# Nanobody edits against TusB

The target is the sulfurtransferase complex subunit TusB from Simiduia.

Target sequence: MTTLHIVSKSLANADVQIALVTAQKKDAIVLIGDAVYALFDKSTIETKAKIFALSPDLNARGLDISTDTIQTIVELVDYAGFVKLTESHHPIVSWY

Starting nanobody, numbered sequentially along the chain: EVQLVESGGGLVQPGGSLRLSCAASGRIDSDAYMGWFRQAPGQEREFVALIRWGSGRTDYSDSAKGRFTISRDNAKNTVYLQMNSLKPEDTGVYFCAAFQFSPRFALYWGQGTQVTVSS

The two are predicted to dock like this:
Amino acid sequence: MTTLHIVSKSLANADVQIALVTAQKKDAIVLIGDAVYALFDKSTIETKAKIFALSPDLNARGLDISTDTIQTIVELVDYAGFVKLTESHHPIVSWY
Amino acid sequence: EVQLVESGGGLVQPGGSLRLSCAASGRIDSDAYMGWFRQAPGQEREFVALIRWGSGRTDYSDSAKGRFTISRDNAKNTVYLQMNSLKPEDTGVYFCAAFQFSPRFALYWGQGTQVTVSS
């Protein structure tokens, strides 16, 4: 199973946390919208899945992780990269 | 479901302008993004511009900034791309895209409209 989880709501949400802890190594999680703030609270990010964040949404909020150790566990993607994620994973689950 | 229909492509000389339109049939949510990607022969599809449907917030690729302007008309369910100062490297098929997130994720593509910039 190669599920993509698109998360735009708070990672403190219980359903999102269940998705994070049950996700497998082949799965991906992409943080968009206000969910990108989670990159500044590592305690909410516990998962086996690869974690991505939409860089335009970081930029829109004035957020910069270039000097943060979180970069070792998250990959930034632009809009074209986001499209590629949606094309390479199935099913797609949206946390909105 | 959403269907996207592009128009406005064509042949233009370097330095010229074109205006692309993309009409959406069906409901577009306020949290959706709509906009444009392009693909030149032998190249990967690349991001050009997106607009958040409700708020009107725009994002542009580096190659589009300063030359292209994306806009929308909510009443007509239409997004526009005004392309100025066109260059040969802007040549390609321009695809309209719509990203919907609720109640579940869906990505819609138009059929594409050809833009050719040649001297």

All structures and binding outcomes here are computed predictions, not measurements.

## R57N+F105L

The starting nanobody is the template, the best design so far. Its R57 (CDR2) forms a salt bridge with target D57 and touches A60, while its F105 (CDR3) rests against target I6, F82, T86 and I92. How does R57N+F105L change predicted affinity?

It probably lowers it, and the mutant has no reliable pose. Losing the charge or shrinking the hydrophobic side chain could each be responsible.

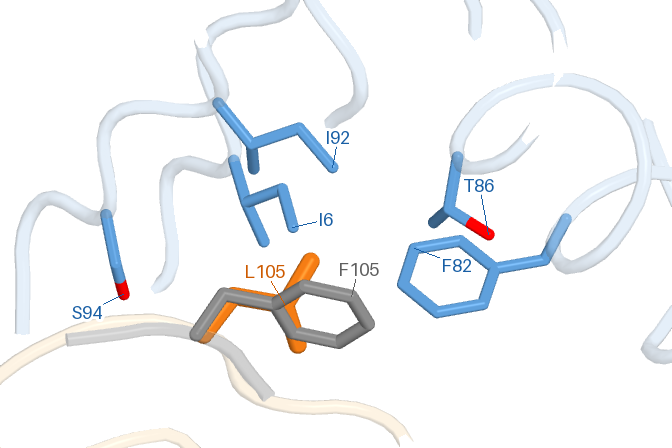
F105L overlaid on the template's pose near target I6, F82, T86 and I92, with the old side chain gray, the new one orange and target residues blue. Here and below, any dashes link polar atoms that lie close in one sampled model; the text goes by what most predictions agree on, which may be fewer bonds.

## D59G+L107P

Binder D59 (CDR2) hydrogen-bonds to and lies against target Y79, and binder L107 (CDR3) touches target V83. Does D59G+L107P cost any binding?

Yes, binding is predicted to weaken, and the pose becomes uncertain. Glycine removes a side chain and proline constrains the backbone, so either could loosen the hold on this target helix.

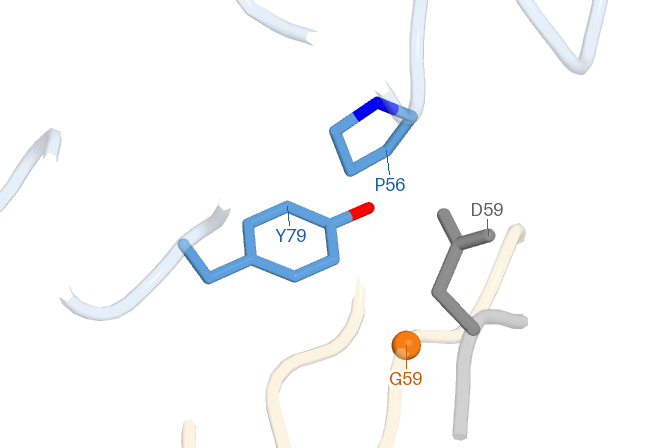
D59G beside target P56 and Y79.

## D31N

Binder D31 (CDR1) hydrogen-bonds to and leans on Y96, the target's last residue. Should we worry that D31N might wreck binding?

No, it is predicted to enhance it, and this mutant becomes the template. N31 keeps no steady target contact, but binder F101 gains one with target F82. Removing the charge may let the loops settle differently, though the contacts do not establish a cause.

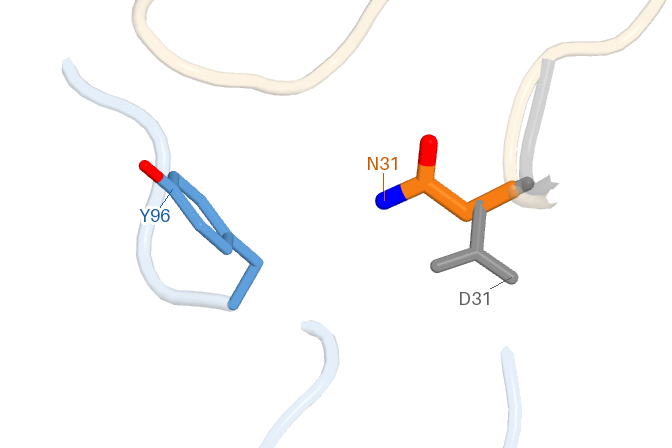
D31N beside target Y96.

## Y33F+D59K

Binder Y33 (CDR1) hydrogen-bonds to target D57 and touches Y79, which is also binder D59's hydrogen-bond partner. Does Y33F+D59K disrupt association with the target?

Yes, predicted association suffers badly, with no dependable pose. Phenylalanine lacks the hydroxyl for bonding to D57, and lysine reverses the charge beside Y79. Either may contribute.

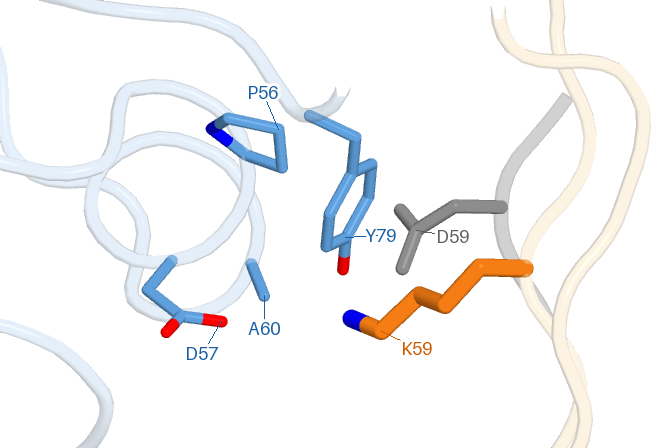
D59K among target P56, D57, A60 and Y79.

## S102G

Binder S102 (CDR3) lies against target Y96. What does S102G do to predicted affinity?

It probably leaves it about unchanged, and the template stays. G102 only grazes target S94 and Y96, while binder P103 settles against Y96. Binder R57 loses target A60, and binder F101 loses its backbone hydrogen bond to S94. Gains and losses may cancel.

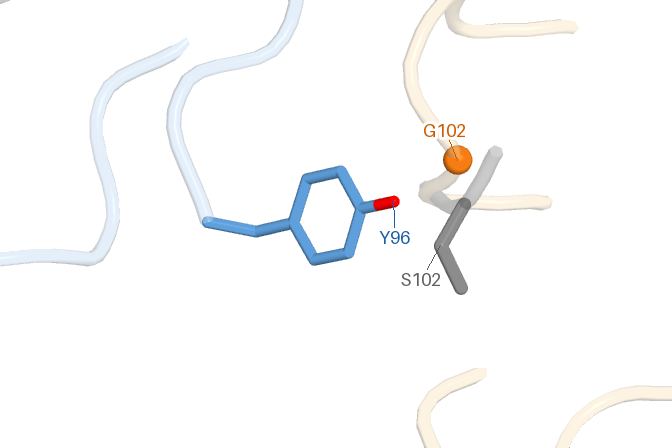
S102G beside target Y96.

## F101Y

Binder F101 (CDR3) nestles among target I6, I32 and F82, with a backbone hydrogen bond to S94. Is there a binding cost to F101Y?

Yes, the predicted loss is large, and no trustworthy pose emerges. The added hydroxyl probably crowds this hydrophobic patch or is buried without a partner.

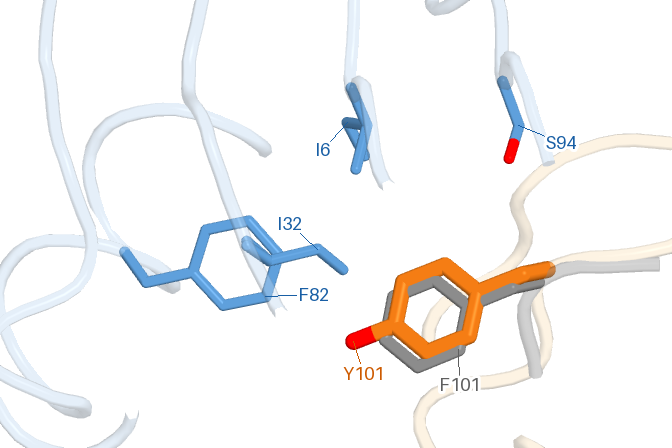
F101Y among target I6, I32, F82 and S94.

## F101L

The template's F101 still covers target I6, I32 and F82. Should we fear for binding with F101L?

Yes, binding is predicted to worsen, and the pose is unresolved. Leucine is hydrophobic but smaller, and in this template it may not reach enough of the patch.

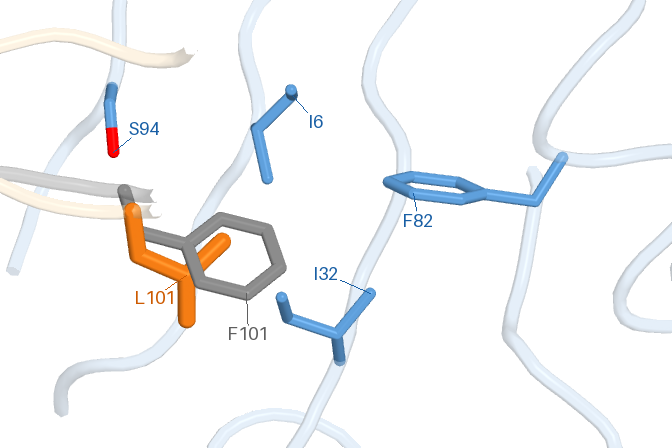
F101L among target I6, I32, F82 and S94.

## F99P

Binder F99 (CDR3) sits against F82 and V83 on a target helix. Does F99P disturb the association?

Yes, severe disruption is predicted, with no reliable pose. Proline offers less hydrophobic reach and lacks a backbone NH, so it may distort the base of CDR3.

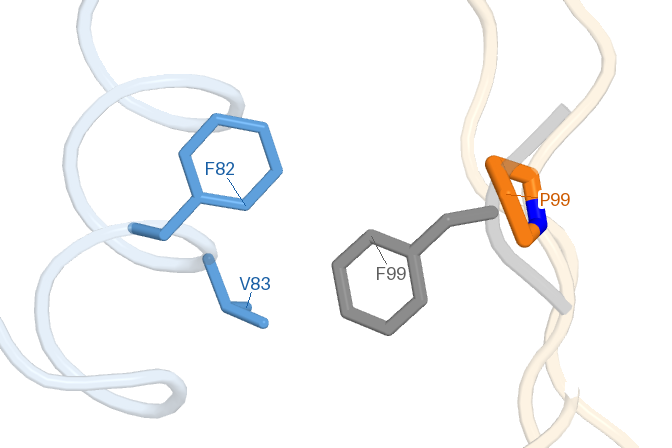
F99P overlaid on the template's pose beside target F82 and V83.

## D59M+P103L

Binder D59 hydrogen-bonds to target Y79, whereas binder P103 (CDR3) only brushes target Y96. How does D59M+P103L affect predicted affinity?

It probably lowers it sharply, leaving the pose uncertain. Methionine is a poor substitute for aspartate as a hydrogen-bond acceptor, and leucine frees the loop's backbone, but their effects cannot be separated.

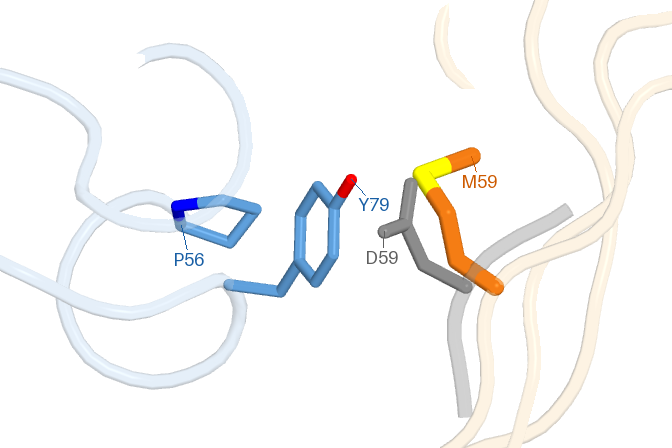
D59M beside target P56 and Y79.

## F101I

Binder F101 lays its ring on target I6, I32 and F82. Does F101I cost any binding?

Yes, weaker binding is expected, without a dependable pose. Isoleucine branches close to the backbone and may fit poorly where this template places a flat ring.

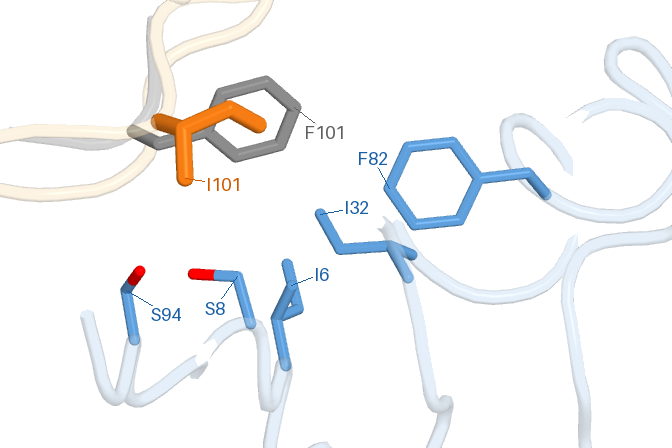
F101I among target I6, S8, I32, F82 and S94.

## Y33G+R57K

Binder Y33 contacts target D57 and Y79, and binder R57 now touches only target A60. Is Y33G+R57K cause for worry?

Yes, binding is predicted to worsen. Neither new residue keeps a steady target contact. Glycine probably leaves a gap beside D57 and Y79, although the lysine may share the blame.

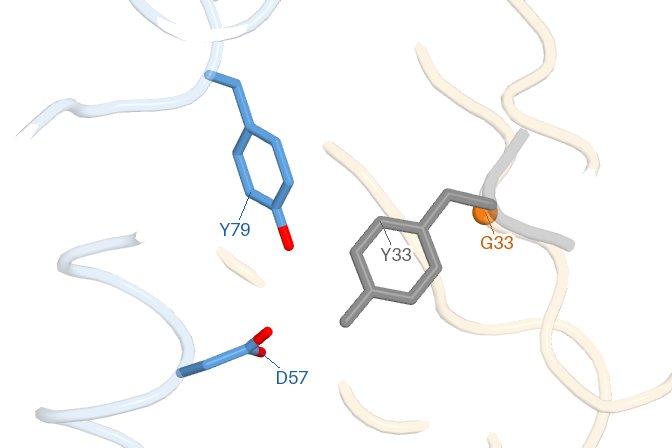
Y33G beside target D57 and Y79.

## Y33R+F99M

Binder Y33 hydrogen-bonds to target D57 and touches Y79, while binder F99 covers target F82 and V83. Does Y33R+F99M disrupt association?

No, predicted association improves greatly, and this mutant becomes the template. R33 forms a salt bridge with D57 and both hydrogen-bonds to and lies along Y79. M99 keeps F82 but gives up V83. Arginine plausibly suits an acid next to a tyrosine, and flexible methionine may fit well alongside, but neither edit can take sole credit.

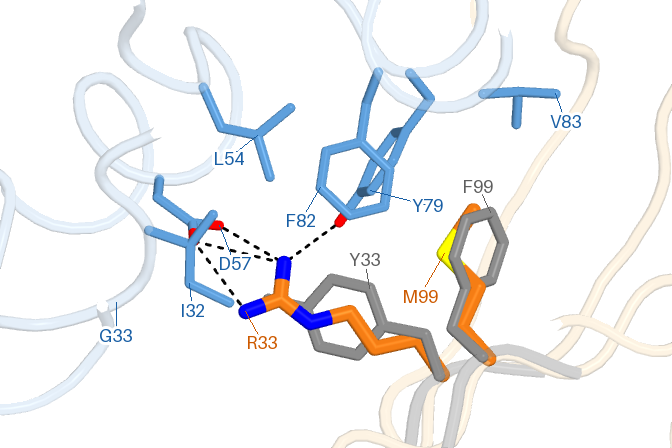
Y33R+F99M among target L54, D57, Y79, F82 and V83.

## N31Y+F105Y

In this template, binder N31 hydrogen-bonds to and touches target Y96, and binder F105 contacts target I6, F82, T86 and I92. How does N31Y+F105Y change predicted affinity?

It probably lowers it. Y31 touches Y96 without the hydrogen bond, Y105 keeps the same neighbors, and binder framework residue W109 loses target V83. The missing bond or a hydroxyl in mostly nonpolar surroundings could be responsible.

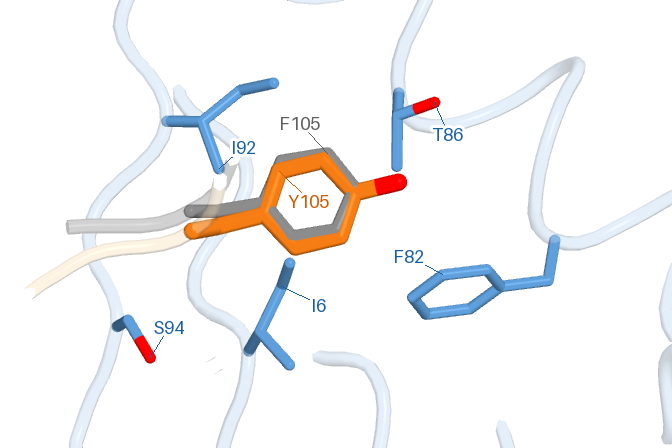
F105Y among target I6, F82, T86, I92 and S94.

## L107R

Binder L107 rests on target V83. Do we pay for L107R in binding?

Yes, heavily, according to the prediction, and no credible pose remains. A long, charged side chain probably suits valine's nonpolar surface poorly, and nearby target K84 may repel it.

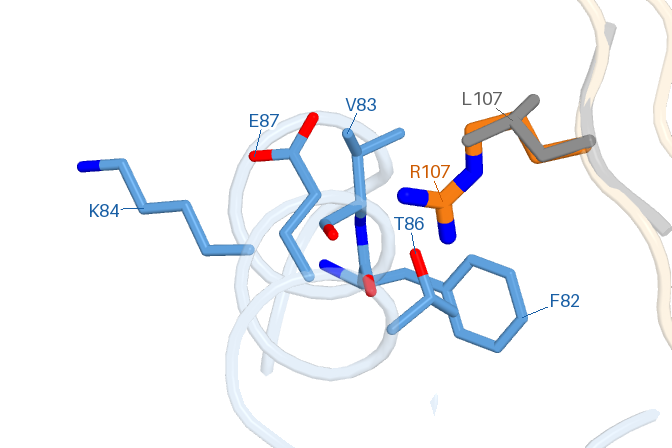
L107R overlaid on the template's pose near target F82, V83, K84, T86 and E87.

## R33K

Binder R33 pairs with target D57 and both hydrogen-bonds to and touches Y79. Should we worry about R33K?

Yes, binding is predicted to weaken. K33 keeps those interactions, but binder R52 (CDR2) loses its own salt bridge to D57, along with its proximity to the like-charged target R61. Binder F101 also loses target I6. Arginine's broad tip may support the surrounding arrangement in a way that charge alone cannot.

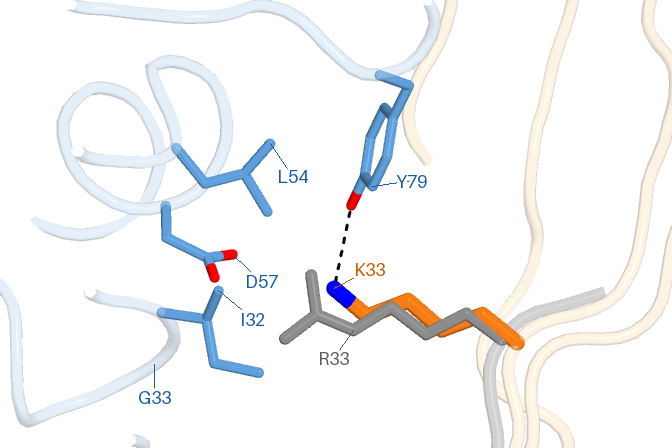
R33K near target I32, L54, D57 and Y79.

## S102G with R33 and M99

Binder S102 still lies against target Y96, now in a template carrying R33 and M99. Does S102G disrupt association here?

No, it is predicted to promote it, and this mutant becomes the template. The backbone hydrogen bond to target S94 passes from binder F101 to G102, and binder P103 settles on Y96. F101 loses target I6, and binder D59 loses its hydrogen bond to target Y79. Glycine may let the loop turn more comfortably against the S94 strand. The same edit was neutral earlier, so its value appears to depend on context.

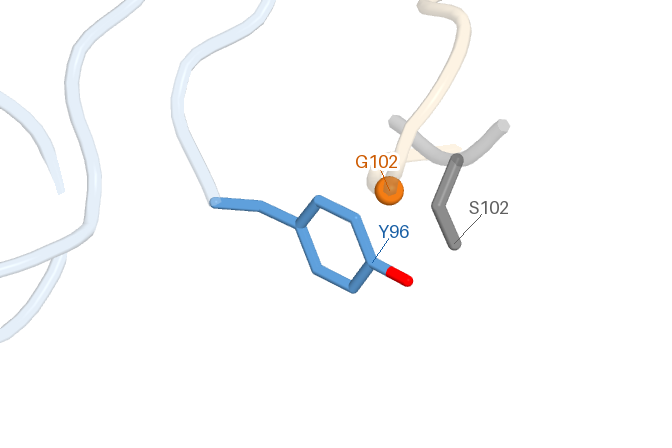
S102G beside target Y96.

## R104K+F105V

Binder R104 (CDR3) only skims target S94, while binder F105 spans target I6, F82, T86 and I92. What does R104K+F105V do to predicted affinity?

It probably lowers it a great deal. K104 has no steady contact, V105 keeps I6 and I92 but loses F82 and T86, and binder L107 loses target V83. Valine seems too short to bridge the target's strands and helix, though the edit is not tested alone.

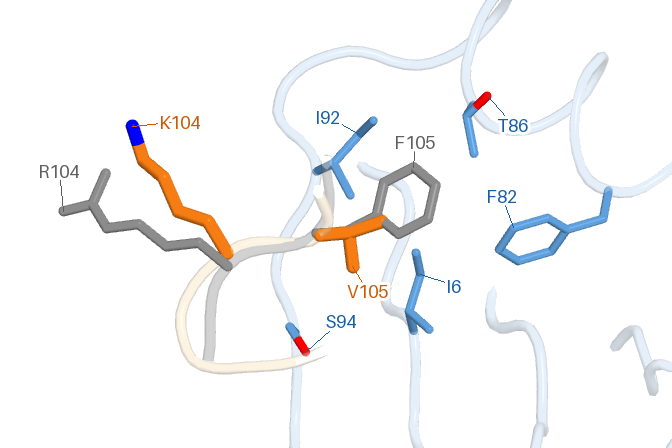
R104K+F105V near target I6, F82, T86, I92 and S94.

## P103I

Binder P103 now rests on target Y96. Does P103I cost any binding?

No, predicted binding roughly holds, and the template is kept. I103 only brushes target S94 and Y96, which suggests that proline's contact contributes little.

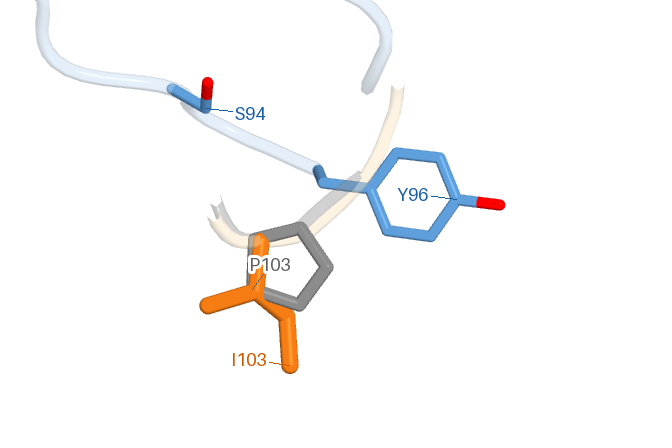
P103I beside target S94 and Y96.

## F101L with R33, M99 and G102

In this template, binder F101 touches target I32 and F82 but no longer I6. Should we worry about F101L here?

No, it seems to leave predicted binding alone, and the template stays. L101 keeps I32 and F82, and binder D59 regains its hydrogen bond to target Y79. Leucine may now suffice because the ring has less to cover and G102 supplies the bond to S94.

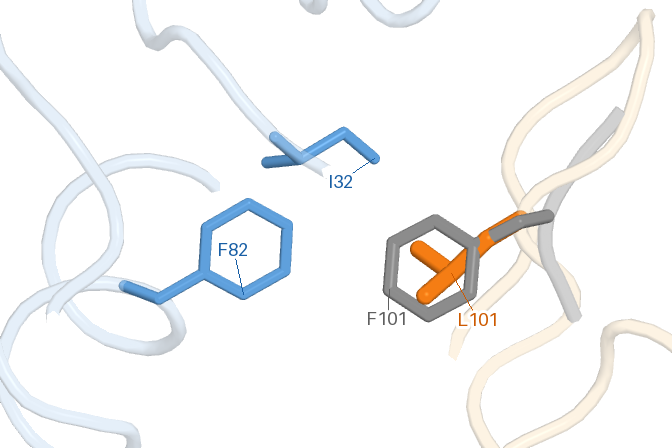
F101L beside target I32 and F82.

## The resulting design

The best design carries D31N+Y33R+F99M+S102G. It has a confidently modelled interface and is predicted to bind far better than the starting nanobody.

Its sequence: EVQLVESGGGLVQPGGSLRLSCAASGRIDSNARMGWFRQAPGQEREFVALIRWGSGRTDYSDSAKGRFTISRDNAKNTVYLQMNSLKPEDTGVYFCAAMQFGPRFALYWGQGTQVTVSS

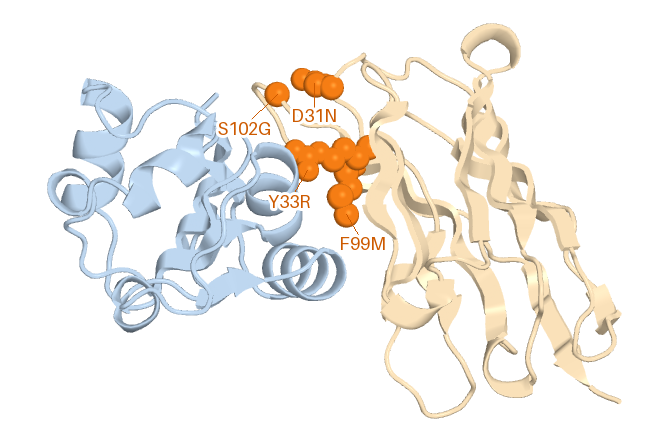
The whole final complex, with the target pale blue, the binder pale orange and side chains that differ from the start as orange spheres.

## What TusB wants from a binder

The predictions favor arginine at binder position 33, where it engages target D57 and Y79, with binder R52 also pairing with D57. Even lysine does less well.

Across the target's hydrophobic face, they favor nonpolar CDR3 side chains: M99 against Y79 and F82, F101 against I32 and F82, F105 across I6, F82, T86 and I92, and L107 on V83. Leucine is tolerated at 101 only in the later template, where glycine at 102 bonds through its backbone to target S94. Position 103 accepts proline or isoleucine, and asparagine is preferred over aspartate at 31.

The binder's framework also contributes contacts, though no edit tests them. F37, F47 and W109 cover target Y79 and V83, while E44 and R45 pair with target K84 and E87, respectively.

The predictions argue against proline at binder position 99, tyrosine or isoleucine at 101, and arginine at 107. Every mutant replacing binder R57, D59 or F105 also fares worse, but each carries a second edit, so the case for keeping those residues is less certain.